The target is a YbgC/FadM family acyl-CoA thioesterase from Eubacteriales. The site on it is a patch of β-strands and neighboring loops, together with both ends of the chain.

Target sequence: MEIKPYLRRPQFYETDGMSIIWHGNYVRWMEEARTDFMDQLGFPYSRAVEAGIDFALTDISCKYRAMTRFGEELAITVFIRRLSPAKLELGYEMREASTGELKAEGTSGHFFYDRAKGRPVALKKALPEVYRLLEALTTPD

The binder is a 115-residue nanobody that starts as: QLQLVESGGGLVQAGGSMRLSCAASRNPFNRDMGWHRQAPGKQRELVAKIFGEITVFADSVKGRFTISRDNTKNTVYLQMNSLKVEDTAVYYCAARSQRTMRDYWGQGTQVTVSS

Predicted structure:
Amino acid sequence: MEIKPYLRRPQFYETDGMSIIWHGNYVRWMEEARTDFMDQLGFPYSRAVEAGIDFALTDISCKYRAMTRFGEELAITVFIRRLSPAKLELGYEMREASTGELKAEGTSGHFFYDRAKGRPVALKKALPEVYRLLEALTTPD
Amino acid sequence: QLQLVESGGGLVQAGGSMRLSCAASRNPFNRDMGWHRQAPGKQRELVAKIFGEITVFADSVKGRFTISRDNTKNTVYLQMNSLKVEDTAVYYCAARSQRTMRDYWGQGTQVTVSS
């Protein structure tokens, strides 16, 4: 299985009025890219909701490398930095699609919450198929 | 640790072709690999990069160079056609580790284009 980058064209309302993208939008774009990533795995968030499992966010970070301007297009690559039965850490690289220039990079941490039981759950136990899909994408380093 | 080894460089006449290879020492499962070059007295510059299905090229090589990879062999290739004297440089393979979010570089291979 190969995950394609999420392509995102910033909108004018996402600028600071000077054609430069306001920094807070990168966090929203990471969420959009994460949603697209799960869709590509064949397990959209709607199926997680039906299963009663929340993909809860514990932390998110964004490091800004270069300005993104209105008229540019970002290719956002989502990858797995760390996976354990109960936790998931994702990485994000946000590059200008025509030049490959790194504009921003980020990380997010996640755990899994059983809505009916009101407590955390190991993903490997609750959704073993999803865990197996994620495990196949881990990159040893 | 991840190591990158370039091969395929050498001497070629202007107008000729050459193919460079970059082999990774282990399966990085890394989707961000590419080539940079450095001519004497100049800064290292991007030549080509592949990330996901996206390929990008420096303006100076568009239409003449192509980049591809074989994930089963952990190898990326740079096909250089219609070579010019100004393409003379040391060519470096680079890969970005998803775990460390840092670039790794090969030792470089010399490409010399004679007129």

Numbering runs sequentially along each chain, with no antibody scheme. Every structure and binding effect described here is computed rather than measured. Each variant makes one swap in the current lead, the best design so far, and is compared with it.

Gln98Tyr changes a CDR3 glutamine that rests on the target's Phe79 and hydrogen-bonds to its Thr139. The prediction flags a possible large affinity loss. The variant has no reliable pose to inspect, but in this arrangement the loop may depend on the Thr139 bond.

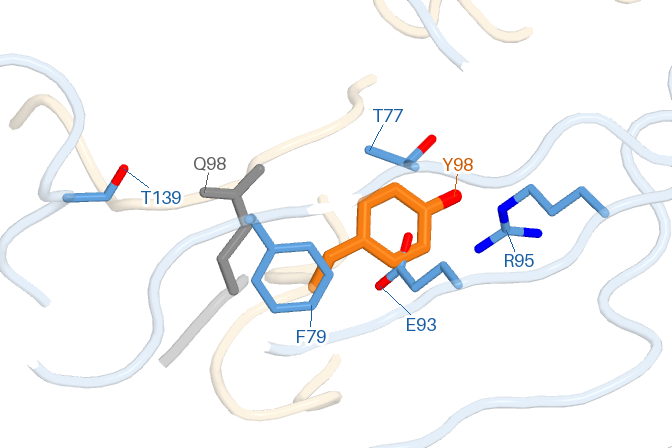
Gln98Tyr laid onto the earlier pose, with the old side chain gray, the new one orange, and target residues Thr77, Phe79, Glu93, Arg95 and Thr139 blue. Dashes in these pictures mark polar contacts in a single prediction; some don't hold up in repeat predictions, and the text doesn't count them.

Thr100His replaces a CDR3 threonine that only grazes the target's Asp141. This variant is predicted to be a much weaker binder than the current lead. It cannot be placed with confidence, and so faint an original contact does not explain the drop.

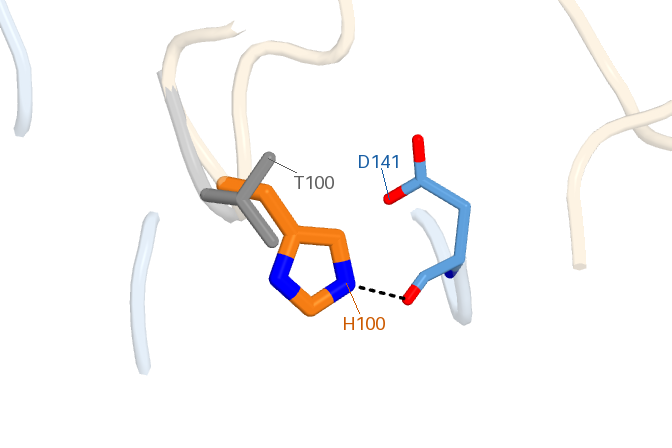
Thr100His beside the target's Asp141.

Arg31Asp reverses the charge of a CDR1 residue lying against the target's Glu2. The binder bearing it is expected to stick far worse than the current lead. No dependable pose emerges, though repulsion between the new aspartate and Glu2 is a plausible cause.

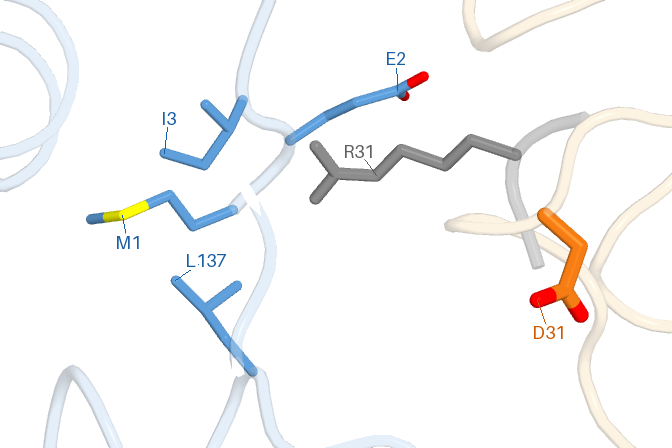
Arg31Asp laid onto the earlier pose, with the target's Met1, Glu2, Ile3 and Leu137.

Arg31Tyr trades the same arginine, next to the target's Glu2, for a neutral aromatic ring. Here the computed flag is a possible steep fall in affinity. The pose is again uncertain, but the two swaps together suggest that the starting design benefits from a positive charge near this acidic residue.

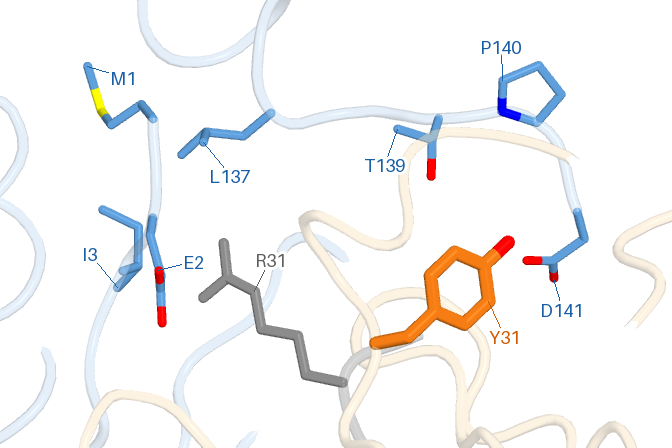
Arg31Tyr with both ends of the target chain, including Glu2, Leu137 and Asp141.

Arg99Gly removes a CDR3 side chain that touches the target's Asp141 and sits near its like-charged Arg82, at a position that also makes a backbone hydrogen bond to target Arg81. The variant is modelled as a weaker binder than the current lead. Its placement is unclear; lost packing and a floppier loop may outweigh any relief from repulsion.

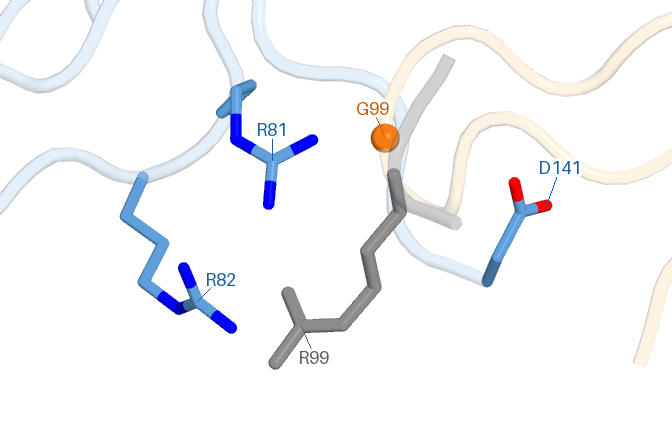
Arg99Gly with the target's Arg81, Arg82 and Asp141.

Gln98Pro puts a rigid ring in place of the glutamine that meets the target's Phe79 and Thr139. With it, the binder is predicted to stick less well than the current lead. There is no trustworthy pose, but proline cannot supply glutamine's hydrogen bond, which again suggests that the Thr139 link matters in this setting.

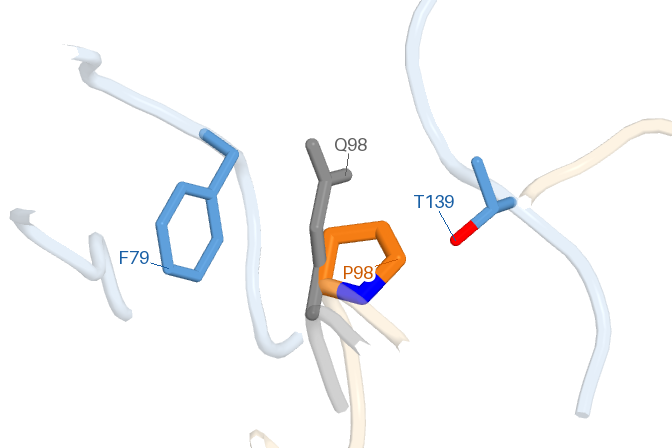
Gln98Pro with the target's Phe79 and Thr139.

Glu53Val alters a CDR2 glutamate that lies along the target's Lys4 and forms a salt bridge with it. The calculation flags a possible major loss of affinity. It settles on no convincing pose, and the likeliest reason is that valine has no charge to offer the lysine.

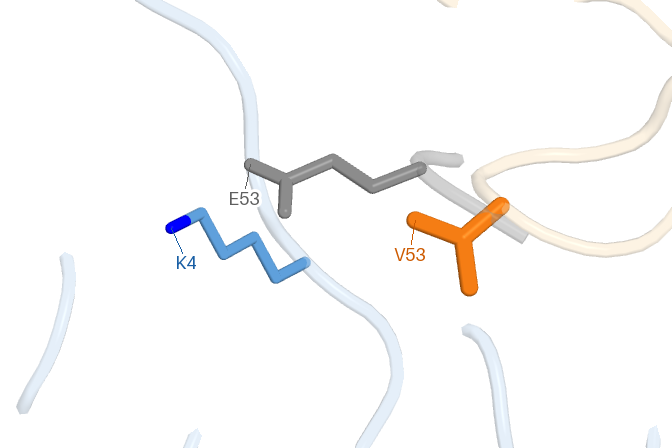
Glu53Val beside the target's Lys4.

Arg96Tyr replaces a CDR3 arginine that forms salt bridges with the target's Glu93 and Glu105, while sitting close to its Arg65 and Arg95. This variant is predicted to be a far weaker binder than the current lead. Its contacts cannot be read reliably, but the bridges are probably worth more than the nearby positive charges cost.

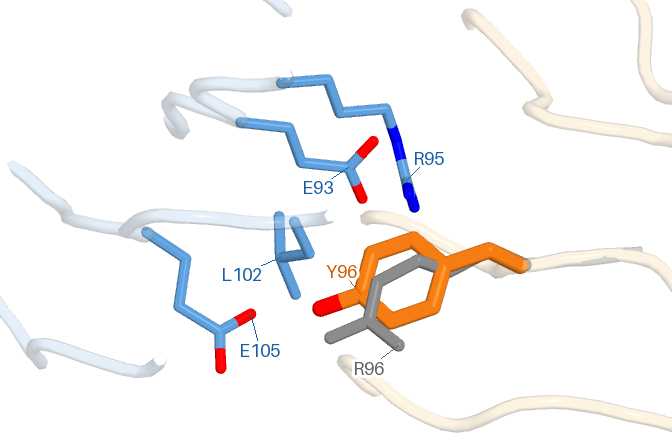
Arg96Tyr laid onto the earlier pose, with the target's Glu93, Arg95, Leu102 and Glu105.

Met101Lys puts a charge on a CDR3 position nestled against the target's Phe79, Arg81 and Glu105. The binder bearing it is expected to stick far better than the current lead, and takes its place. Lys101 forms a salt bridge with target Glu93, and the pose shifts. In CDR1, Phe29 now meets the target's Met1 and Glu2, and Asn30 hydrogen-bonds to the Met1 backbone. The binder's Arg96 moves away from target Arg65, while its Phe51 and Val56 lose touch with target Gly100 and Ser98, respectively. The gain likely reflects both the new charge pair and the reseating.

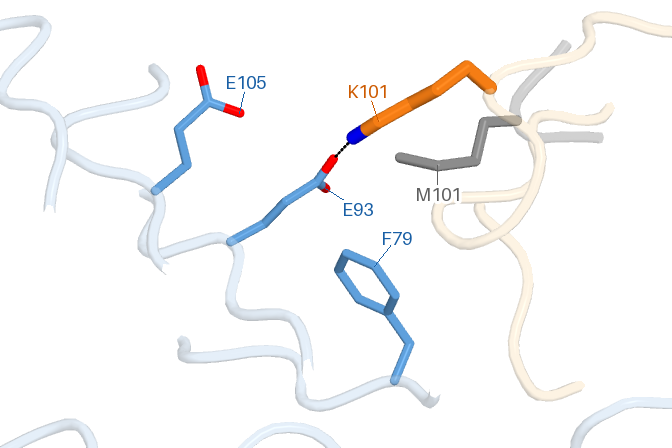
Met101Lys with the old binder laid onto the new pose, near the target's Phe79, Glu93 and Glu105.

Phe29Ile, made with Lys101 in place, changes the CDR1 ring that leans on the target's Met1 and Glu2. The prediction flags possibly no change in affinity, so phenylalanine stays. Isoleucine touches the same two residues, although binder Asn71 loses a hydrogen bond to Glu2 and binder Gln98 parts from target Glu93. Hydrophobic bulk seems sufficient here, aromatic or not.

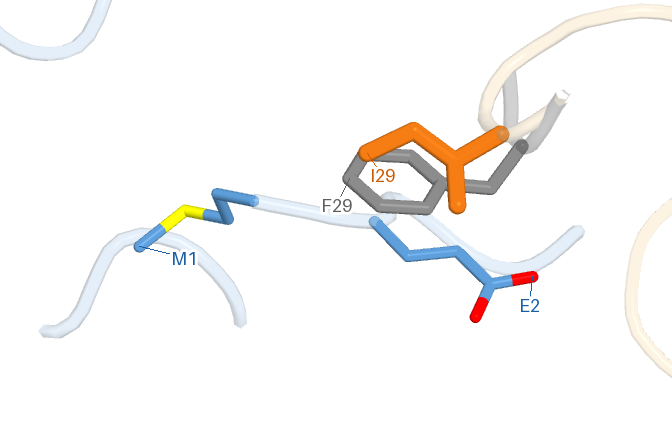
Phe29Ile with the target's Met1 and Glu2.

Glu53Leu exchanges the CDR2 partner of the target's Lys4 for a nonpolar residue of similar size. The variant is computed to be a much weaker binder than the current lead. Like valine, leucine yields no credible pose, which points to charge as the important feature at this position.

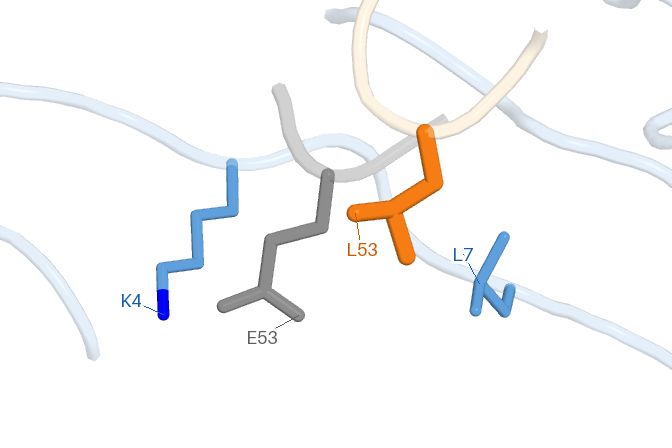
Glu53Leu with the target's Lys4 and Leu7.

Asp32Gly removes a CDR1 carboxylate that pairs with the target's Arg95 but also lies near its acidic Glu93. This binder is predicted to stick far worse than the current lead. Its position on the target is unresolved; losing the salt bridge, perhaps along with some loop stiffness, is the probable cause.

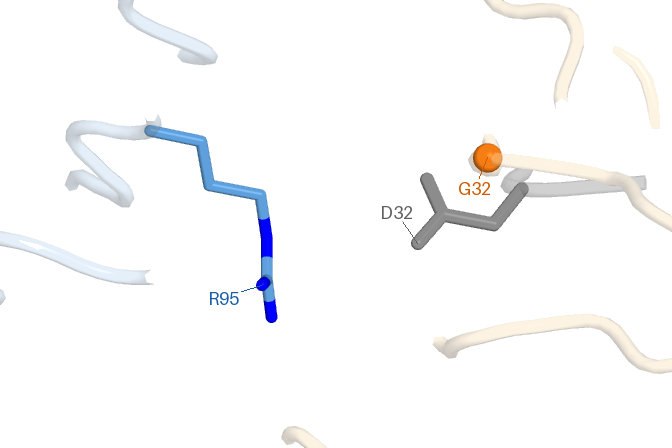
Asp32Gly beside the target's Arg95.

Gln98Pro returns on the Lys101 background, where the glutamine contacts the target's Thr77, Phe79 and Glu93. The computed flag is that affinity may be unchanged, and the swap is not kept. Proline holds on to Thr77 and Phe79, while the binder's Tyr104 gains a hydrogen bond to target Asp141 and its Ser97 loses one. With no Thr139 bond to give up, glutamine is apparently easier to replace.

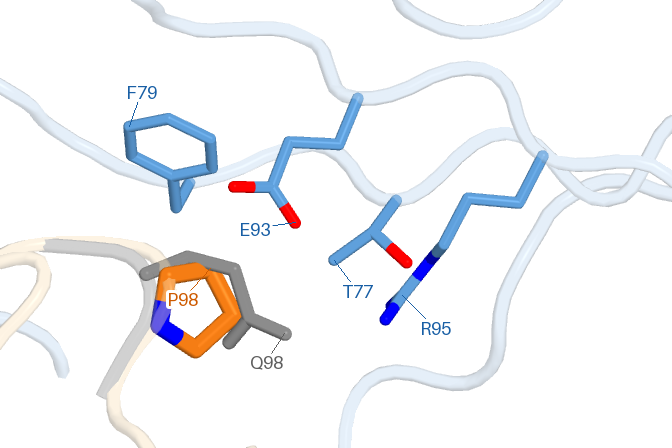
Gln98Pro with the target's Thr77, Phe79, Glu93 and Arg95.

Gln98Tyr also returns, replacing that same glutamine against the target's Thr77, Phe79 and Glu93. This variant is predicted to be a stronger binder than the current lead, and it is carried forward. Tyrosine lies on Thr77 and Phe79, and the binder's Arg99 shifts its packing from target Ile80 to Arg81. A broad ring probably suits this strand surface once the pose has moved, even though the same swap fares badly in the starting design.

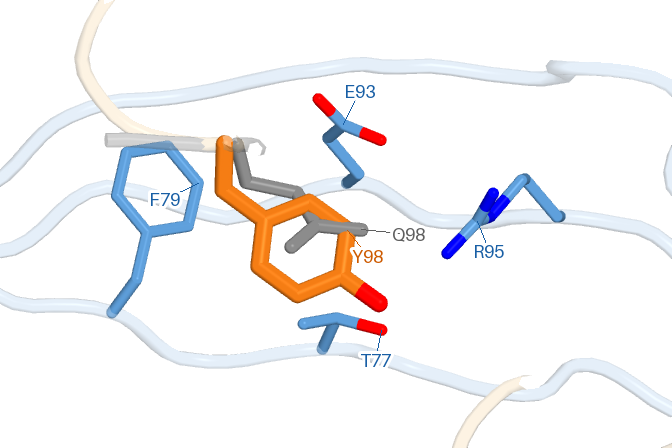
Gln98Tyr with the target's Thr77, Phe79, Glu93 and Arg95.

Gly52Trp adds a large side chain where CDR2 just brushes the target's Glu2 and Pro5. The binder bearing it is expected to stick worse than the current lead. Tryptophan reaches target Glu2, Lys4 and Pro5, but binder Glu53 loses its packing and salt bridge with Lys4, and binder Ile54 leaves target Ala75. The ring seems to displace better contacts than it makes.

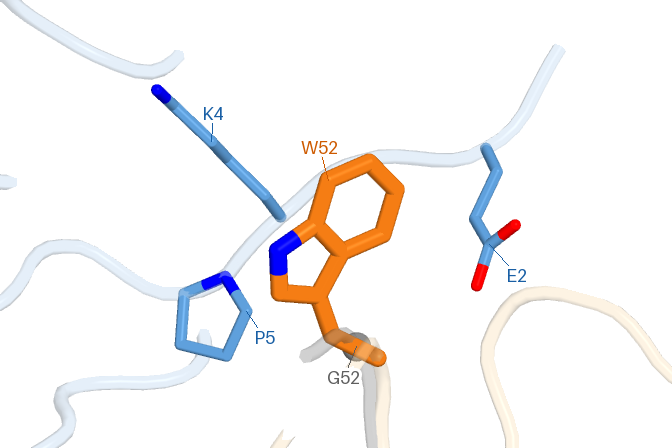
Gly52Trp with the target's Glu2, Lys4 and Pro5.

Ser97Phe replaces a CDR3 serine that hydrogen-bonds to Asp141, the target's last residue. The prediction flags a possible affinity gain, and this variant becomes the current lead. Phenylalanine rests against Asp141, the binder's Arg26 gains a hydrogen bond to the backbone of target Pro140, and its Arg31 gives up a salt bridge with Asp141. Broader packing against the tail, helped by the new bond, may more than repay the lost polar contacts.

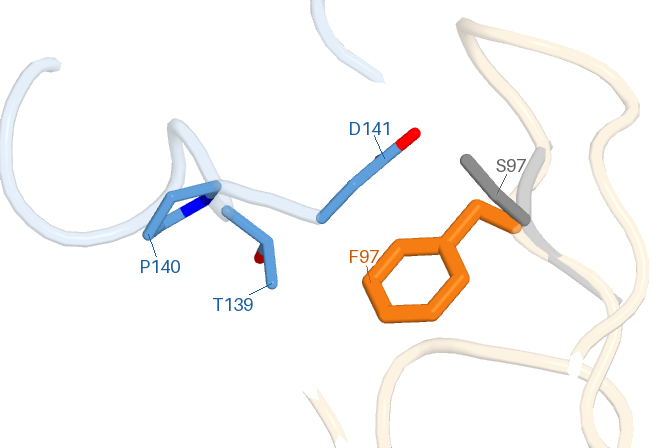
Ser97Phe with the target's Thr139, Pro140 and Asp141.

The best design overall carries Ser97Phe, Gln98Tyr and Met101Lys, all in CDR3. It is predicted to bind far better than the starting design, and its interface is modelled with confidence.

Final sequence: QLQLVESGGGLVQAGGSMRLSCAASRNPFNRDMGWHRQAPGKQRELVAKIFGEITVFADSVKGRFTISRDNTKNTVYLQMNSLKVEDTAVYYCAARFYRTKRDYWGQGTQVTVSS

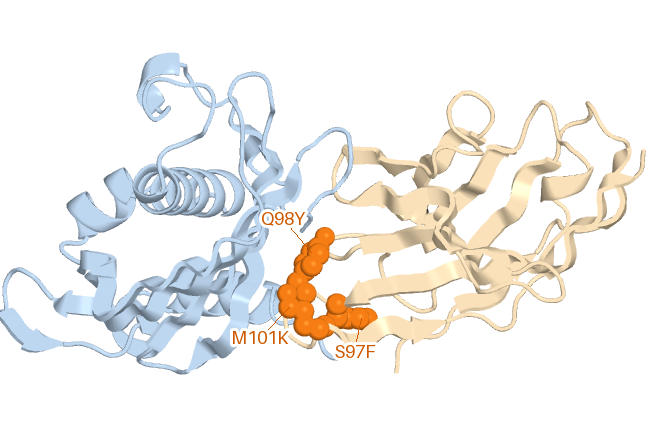
The final complex, with the target pale blue, the binder pale orange, and the binder's Phe97, Tyr98 and Lys101 side chains as orange spheres.

Above all, the predictions favor matched charges against this target. The binder needs acidic side chains at 32 and 53, facing the target's Arg95 and Lys4, and basic ones at 96 and 101, facing its Glu93.

With Lys101 in place, they also favor aromatic rings in CDR3. Tyr98 covers the target's Thr77 and Phe79 and, in the final model, hydrogen-bonds to its Arg95. Phe97 joins the binder's Arg26, Thr100 and Tyr104 around the target's C-terminal Asp141. At the target's other end, either phenylalanine or isoleucine serves at binder position 29, while framework residues Arg69 and Asn71 hold target Glu2.

The predictions argue against stripping the charge from binder positions 32, 53 or 96, and against crowding Glu53 with tryptophan at 52. Arg31, Arg99 and Thr100 also look best left alone, though their swaps are tested only in the starting design. That caveat matters because, as position 98 shows, a side chain's value can change when the pose does.